# Substitutions in a minibinder against an AsnC family regulator

The target is an AsnC family transcriptional regulator from Bacteroidota, or possibly one domain of it. Every structure and every effect on binding described here is a computed prediction, with no measurement behind it.

Target sequence: MLKNLDETDFKIIRLLQKNAKSTIKELADQLNLSNTPVFDRIKRLEKKGVITGYTAKINRDAVGLNLMAFCTLTLKGHRAEYLEDFQREVNELIEVVECYHLTGTFDYLLKVLVRDMADYQEFITKKLTKLSNIGKVQSSFVLTELKNETTLPHNVV

Starting design: MSEEELEKKLEEIAHLLFQIGVKAKSYGLTPEEQQDVQQAFFDYAKLVLKGKPLKGAREAREFIKELLKVADHPEARRMAEEALKRIEEVLQ

The starting design is a helical minibinder of 92 residues that meets the target with its first two helices. On helix 1, His15 hydrogen-bonds to target Gln121, Phe18 lies against target Met117, Tyr120, Gln121 and Phe141, and Val22 touches target Met117 and Phe141.

On helix 2, Gln38 and Gln39 hydrogen-bond to the backbone of a target strand, at Ser139 and at Gly135 and Val137 respectively. Phe41, Phe42, Ala45, Lys46 and Leu49 follow a target helix from Gln121 to Lys130, with Phe42 also reaching target Ile134 and Val137.

Each step makes substitutions in the baseline, the best binder design so far.

## Step 1: positions 15, 49 and 82

Changing histidine 15 to serine, leucine 49 to glutamine and glutamate 82 to lysine is predicted to boost binding. Ser15 gives up the hydrogen bond to target Gln121 and only grazes it. Gln49 keeps leucine's contacts with target Thr129 and Lys130, polar neighbours that may suit an amide. Position 82, on helix 4, has no lasting contact either way. The contacts do not clearly explain the gain, but all three substitutions enter the baseline.

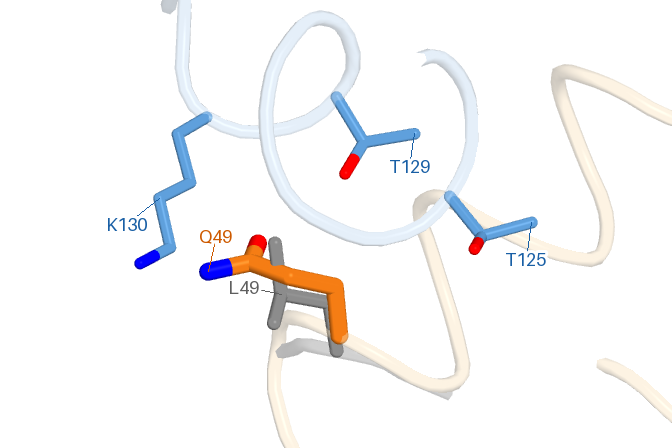
Leucine 49 to glutamine beside target Thr125, Thr129 and Lys130, with the old side chain gray, the new one orange and target residues blue. These views use one predicted model apiece and draw its polar contacts as dashes; only those that persist from model to model count as bonds in the text.

## Step 2: positions 11, 15 and 38

With glutamate 11 to serine, serine 15 to glutamate and glutamine 38 to glutamate, the design ranks lower. Ser11 loses a faint contact with target Gln121, while Glu15 settles against it. Glu38 keeps the bond to the backbone of target Ser139, adds one to its side chain and touches target Gln138. However, Phe18 and Val22 lose target Phe141, and Phe42 loses target Ile124. The hydrophobic losses may outweigh the polar gains.

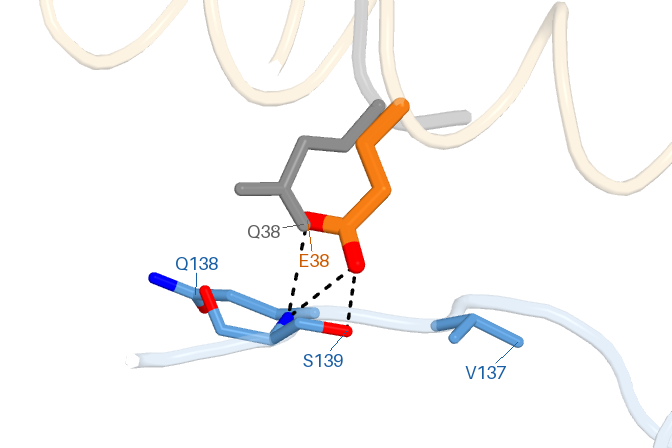
Glutamine 38 to glutamate near target Val137, Gln138 and Ser139.

## Step 3: positions 18, 39 and 49

Phenylalanine 18 to threonine, glutamine 39 to valine and glutamine 49 to glutamate together rank far lower. No reliable complex emerges, so explanations rest on the old contacts. Threonine is probably too small to cover the surface around target Met117 and Phe141, and valine has no amide to bond with the target strand.

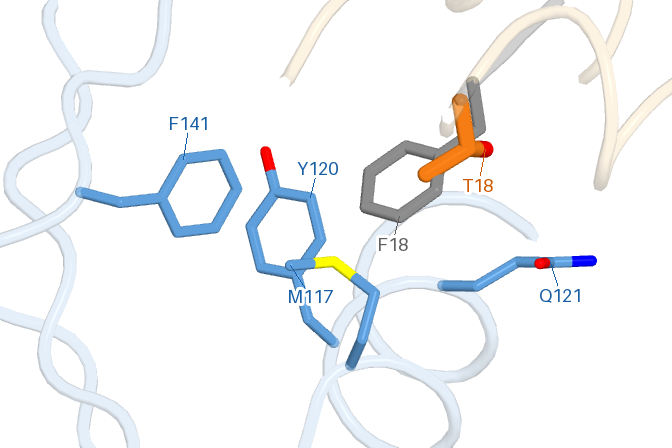
Phenylalanine 18 to threonine with target Met117, Tyr120, Gln121 and Phe141.

## Step 4: positions 39, 42 and 46

The combination of glutamine 39 to asparagine, phenylalanine 42 to glutamate and lysine 46 to valine is predicted to diminish binding sharply. Where the variant would sit is uncertain. In the baseline, Phe42 nestles among target Ile124, Leu128, Thr129, Ile134 and Val137, a mostly nonpolar patch where burying a carboxylate should be costly. The shorter Asn39 may also fail to reach the strand.

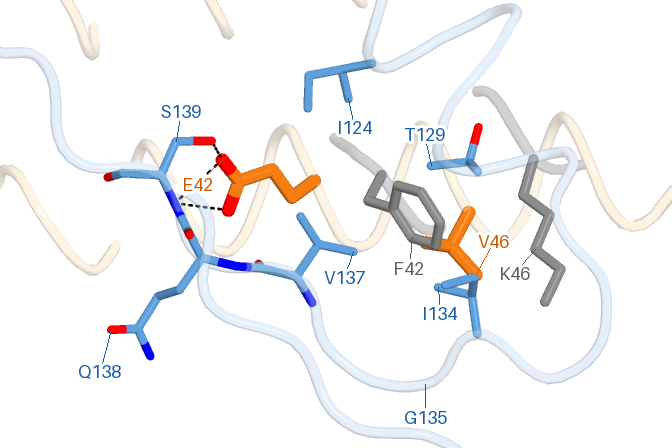
Phenylalanine 42 to glutamate and lysine 46 to valine, with target residues including Ile124, Thr129, Ile134 and Val137.

## Step 5: positions 15, 42 and 55

This step takes serine 15 to leucine, phenylalanine 42 to glutamate and lysine 55 to glutamate, and it ranks far below the baseline. The binder again finds no convincing placement. Ser15 and Lys55 have little or no target contact to lose, so the charge at position 42, shared with step 4, is the likeliest cause.

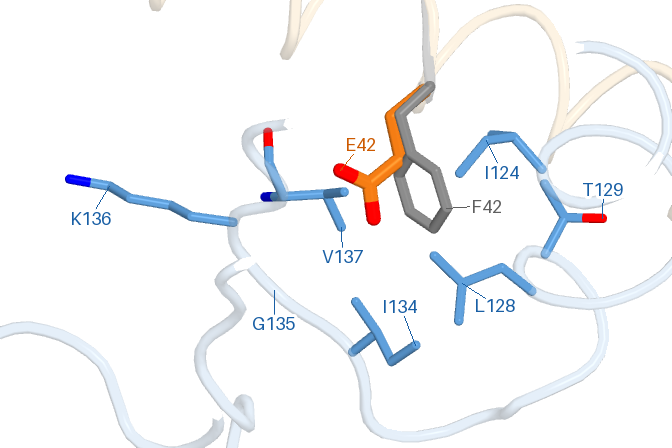
Phenylalanine 42 to glutamate, laid onto the baseline's pose near target Ile124, Leu128, Ile134 and Val137.

## Step 6: positions 42, 45 and 46

A large drop in binding is predicted for phenylalanine 42 to lysine, alanine 45 to methionine and lysine 46 to arginine. The modelled arrangement is too doubtful to yield contacts. A positive charge seems no better suited to the nonpolar patch than a negative one, and methionine may crowd the spot where Ala45 meets target Thr125.

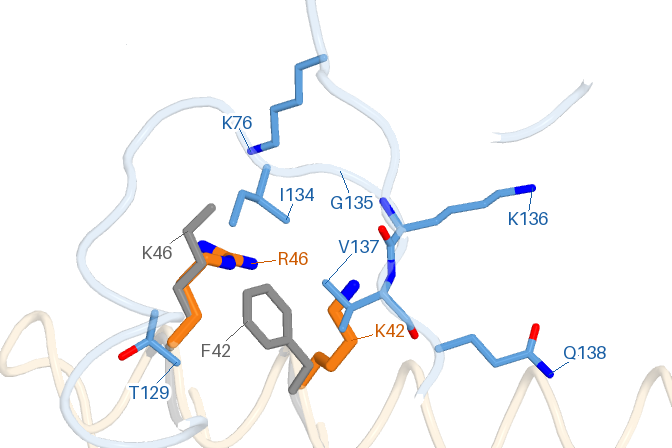
Phenylalanine 42 to lysine and lysine 46 to arginine, laid onto the baseline's pose near target Lys76, Thr129, Ile134 and Val137.

## Step 7: positions 18, 39 and 42

Substituting phenylalanine 18 to tyrosine, glutamine 39 to leucine and phenylalanine 42 to leucine sends the design far down the ranking. No trustworthy interface forms. Leu42 stays hydrophobic but offers less surface, Tyr18 brings a hydroxyl into a largely nonpolar site, and Leu39 cannot make glutamine's hydrogen bonds. Any of these could be responsible.

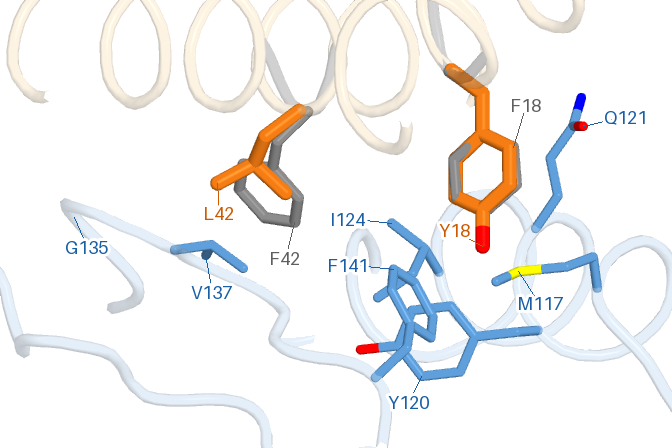
Phenylalanine 18 to tyrosine and phenylalanine 42 to leucine, laid onto the baseline's pose near target Met117, Ile124, Val137 and Phe141.

## Step 8: positions 18, 38 and 41

Phenylalanine 18 to tyrosine, this time with glutamine 38 to leucine and phenylalanine 41 to glutamine, is predicted to diminish binding greatly. The binder's position is unresolved. Leucine's side chain cannot bond to the backbone of target Ser139, and Gln41 removes the ring lying across target Gln121, Ile124 and Thr125. Polar and nonpolar groups plausibly end up in each other's places.

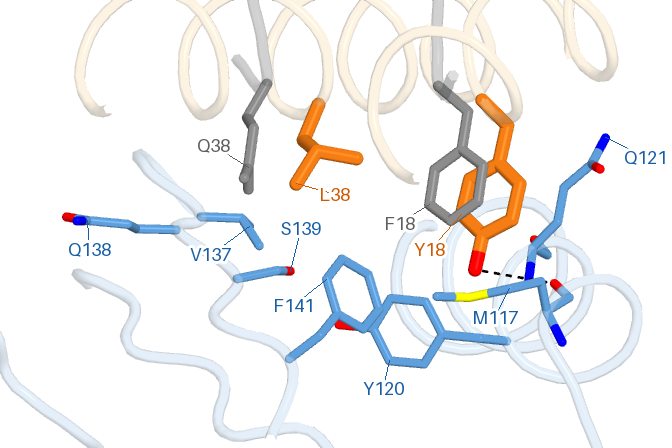
Phenylalanine 18 to tyrosine and glutamine 38 to leucine, with target residues including Met117, Ser139 and Phe141.

## Step 9: positions 22, 35 and 50

The design with valine 22 to alanine, glutamine 35 to glutamate and lysine 50 to histidine ranks higher. Ala22 still meets target Phe141 but draws back from Met117. Where Gln35 only skims the target, Glu35 rests against target Gln138 and hydrogen-bonds to it through the binder's backbone. His50 newly brushes target Thr129, while Gln39 slips off target Lys136. Closer seating on the strand may explain the gain, though no substitution is isolated. This becomes the baseline.

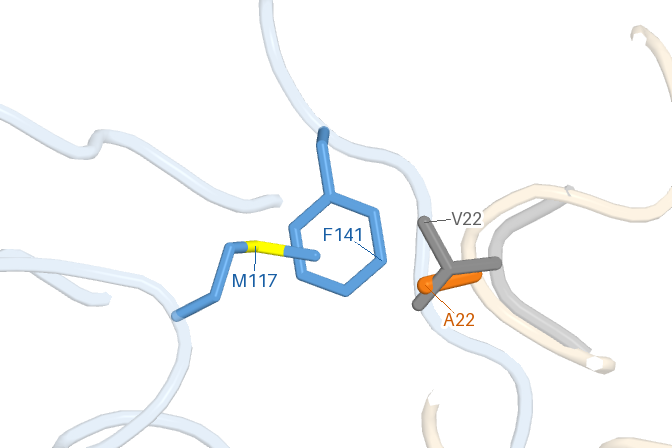
Valine 22 to alanine beside target Met117 and Phe141.

## Step 10: positions 46, 63 and 64

Together, lysine 46 to arginine, phenylalanine 63 to tyrosine and isoleucine 64 to alanine are predicted to boost binding. Like lysine, Arg46 touches target Thr129 and sits near the like charge of target Lys76, but its longer side chain also hydrogen-bonds to the backbone of target Ile134. That bond is a plausible source of the gain, although positions 63 and 64, off the interface on helix 3, could act indirectly. All three are carried forward.

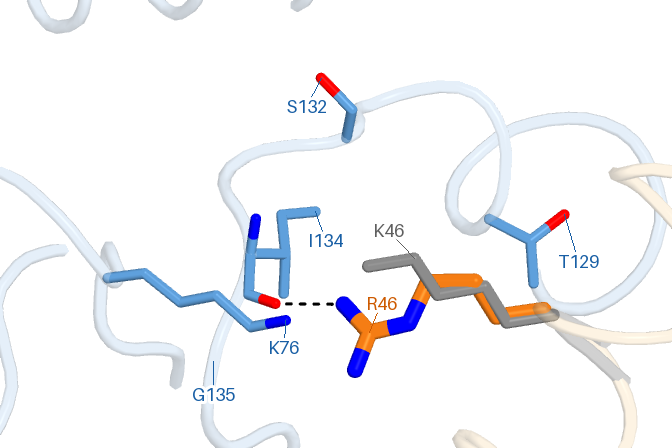
Lysine 46 to arginine near target Lys76, Thr129 and Ile134.

## Step 11: positions 14, 34 and 45

Alanine 14 to glycine, glutamine 34 to arginine and alanine 45 to threonine give a lower-ranking design. Positions 14 and 34 stay marginal, by target Gln121 and Gln138 respectively. Thr45 meets target Thr125 more loosely than alanine does, Phe41 loses that residue, and Gln49 shifts onto it from target Thr129 and Lys130. The branched threonine may nudge helix 2 out of place, and glycine may loosen helix 1.

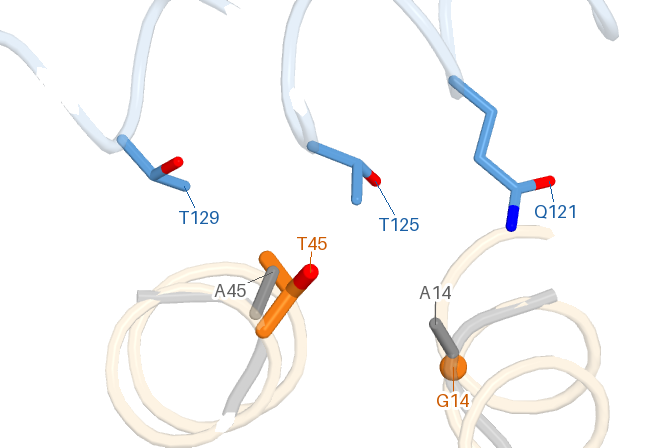
Alanine 45 to threonine and alanine 14 to glycine, with target Gln121, Thr125 and Thr129.

## Step 12: positions 22, 41 and 42

Taking alanine 22 to valine, phenylalanine 41 to lysine and phenylalanine 42 to leucine is predicted to diminish binding severely. No dependable complex is found. Earlier baselines accommodate Val22, so suspicion falls on the loss of both rings around target Ile124, one to a charged side chain and the other to a smaller one.

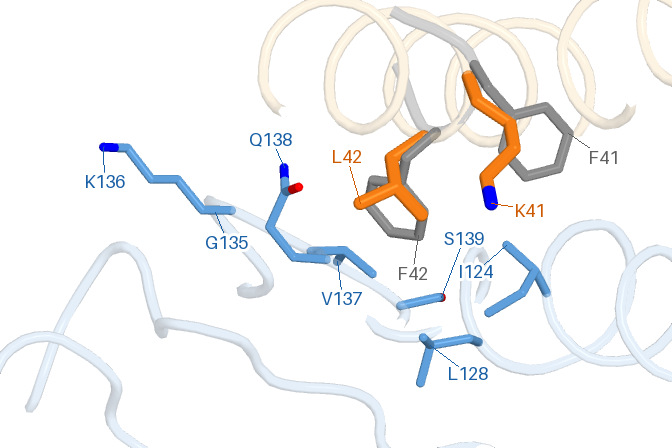
Phenylalanine 42 to leucine and phenylalanine 41 to lysine, laid onto the baseline's pose near target Ile124, Leu128 and Val137.

## Step 13: positions 15, 34 and 46

The variant carrying serine 15 to valine, glutamine 34 to aspartate and arginine 46 to glutamine ranks much lower. Val15 gains contact with target Gln121 as Phe41 loses it, and Asp34 leaves target Gln138. Gln46 no longer bonds to the backbone of target Ile134 and only grazes Thr129. Removing the positive charge near target Lys76 apparently does not make up for these losses.

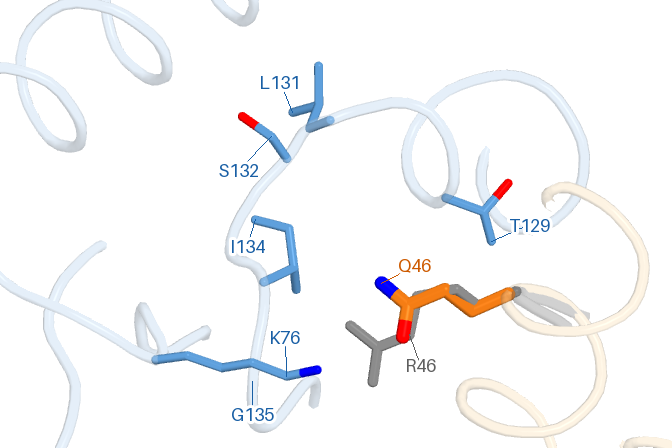
Arginine 46 to glutamine near target Lys76, Thr129 and Ile134.

## Step 14: positions 15, 18 and 46

Predicted binding is much diminished by serine 15 to aspartate, phenylalanine 18 to histidine and arginine 46 to lysine. Asp15 remains peripheral. His18 hydrogen-bonds to target Gln121 and keeps Met117, which Ala22 now also contacts, but loses target Tyr120 and Phe141. Lys46 forfeits the bond to target Ile134. Since earlier baselines tolerate lysine there, the smaller, more polar ring at position 18 probably adds to the drop.

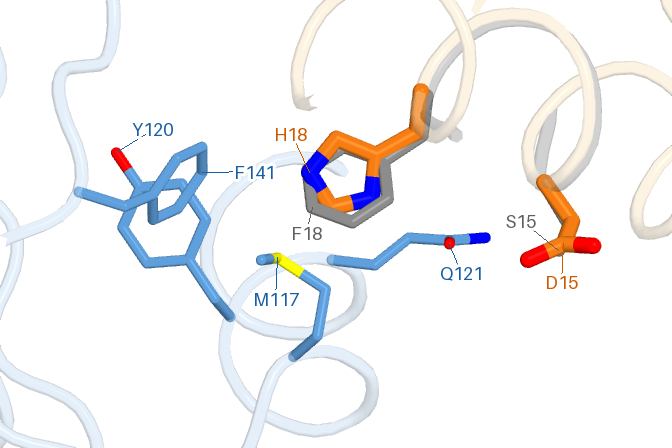
Phenylalanine 18 to histidine and serine 15 to aspartate, with target Met117, Tyr120, Gln121 and Phe141.

## Step 15: positions 18, 34 and 39

With phenylalanine 18 to tryptophan, glutamine 34 to aspartate and glutamine 39 to arginine, the design ranks far lower. Its placement cannot be trusted. Tryptophan may be too bulky for the site between target Met117 and Phe141, while arginine replaces the strand-binding amide with a positive charge beside target Lys136.

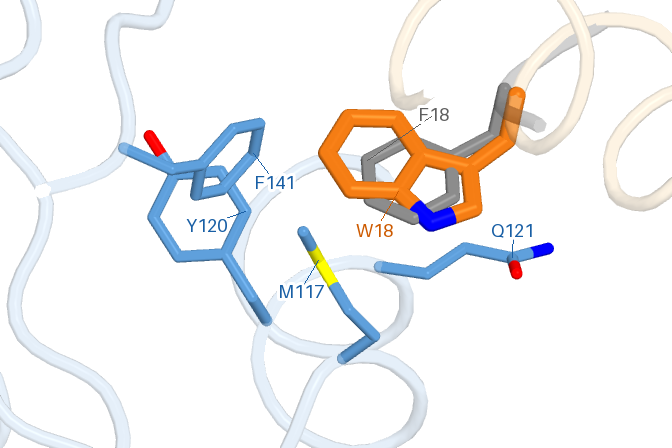
Phenylalanine 18 to tryptophan with target Met117, Tyr120, Gln121 and Phe141.

## Step 16: positions 35, 39 and 42

Glutamate 35 to histidine, glutamine 39 to tyrosine and phenylalanine 42 to tryptophan are predicted to diminish binding markedly. Trp42 keeps phenylalanine's partners and bonds to the backbone of target Gly135, and His50 bonds to that of target Thr129. Yet His35 and Tyr39 now lie along the strand without hydrogen bonds, Arg46 loses target Thr129 and Ile134, and Phe41 loses target Gln121. The bulkier rings seem to displace a better network than they create.

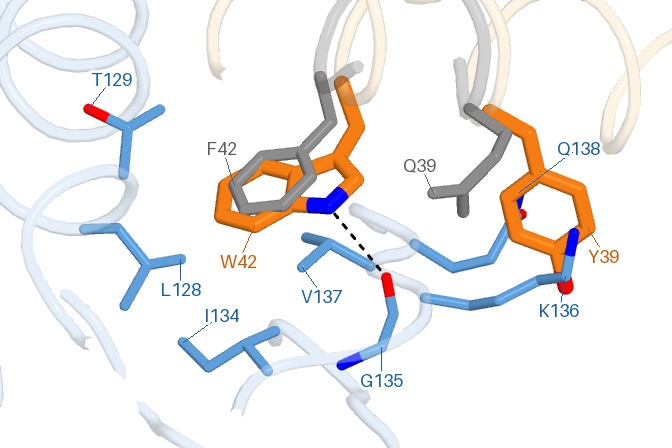
Phenylalanine 42 to tryptophan and glutamine 39 to tyrosine, with target residues including Leu128, Gly135, Lys136 and Val137.

## Step 17: positions 18, 42 and 49

A much lower rank follows from phenylalanine 18 to tryptophan, phenylalanine 42 to histidine and glutamine 49 to tryptophan. No clear binding mode appears. His42 is aromatic but probably too polar for target Leu128 and Val137, and either tryptophan could add crowding.

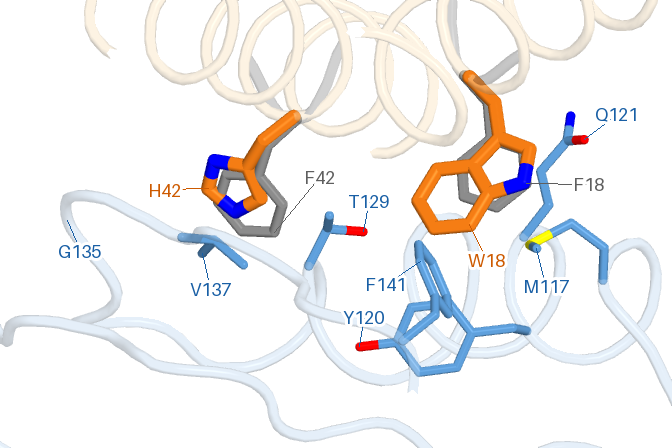
Phenylalanine 18 to tryptophan and phenylalanine 42 to histidine, with target residues including Met117, Thr129, Val137 and Phe141.

## Step 18: positions 14, 35 and 46

Changing alanine 14 to glutamate, glutamate 35 to arginine and arginine 46 to glutamate is predicted to diminish binding steeply. Glu14 gains a hydrogen bond to target Gln121 and contact with Thr125, and Arg35 preserves the contacts with target Gln138. Glu46 keeps target Thr129, but cannot donate a bond to the Ile134 backbone and forms no salt bridge with target Lys76. That lost bond may matter, though the contacts hardly explain so large a fall.

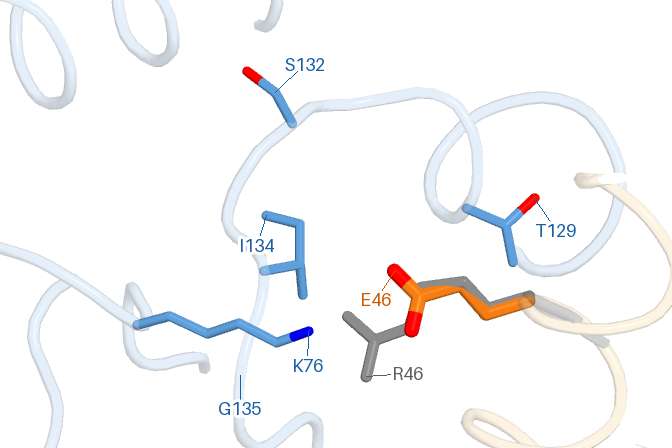
Arginine 46 to glutamate near target Lys76, Thr129 and Ile134.

## The final design

The best design is the baseline from step 10, which also carries the substitutions of steps 1 and 9. It ranks far higher than the start, and its interface is predicted with confidence.

Final sequence: MSEEELEKKLEEIASLLFQIGAKAKSYGLTPEEQEDVQQAFFDYARLVQHGKPLKGAREAREYAKELLKVADHPEARRMAEKALKRIEEVLQ

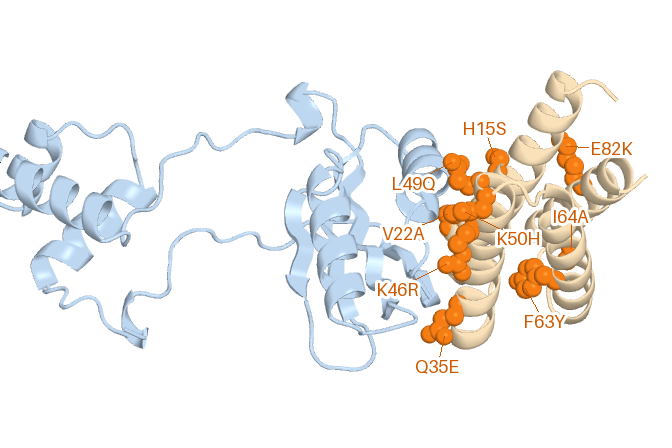
The final complex, with the target pale blue, the binder pale orange and side chains that differ from the start as orange spheres.

## What this target wants

The predictions favor a core of phenylalanines on the binder: Phe18 against target Met117, Tyr120 and Phe141, Phe41 across target Gln121, Ile124 and Thr125, and Phe42 among target Leu128, Ile134 and Val137. Every variant replacing one ranks far lower, though always with other substitutions present.

Around that core they favor hydrogen bonds to the target's backbone, from Gln38 and Gln39 along the strand and from Arg46 to Ile134, despite the nearby target Lys76. The best design also has Glu35 beside target Gln138, polar Gln49 by target Thr129 and Lys130, and small side chains at 15, 22 and 45.

The predictions disfavor charged, smaller or bulkier replacements for the phenylalanines, loss of glutamine at 39, and extra bulk at 45. A new hydrogen bond appears to be a poor trade when it costs hydrophobic contact or the existing bonds to the target's backbone.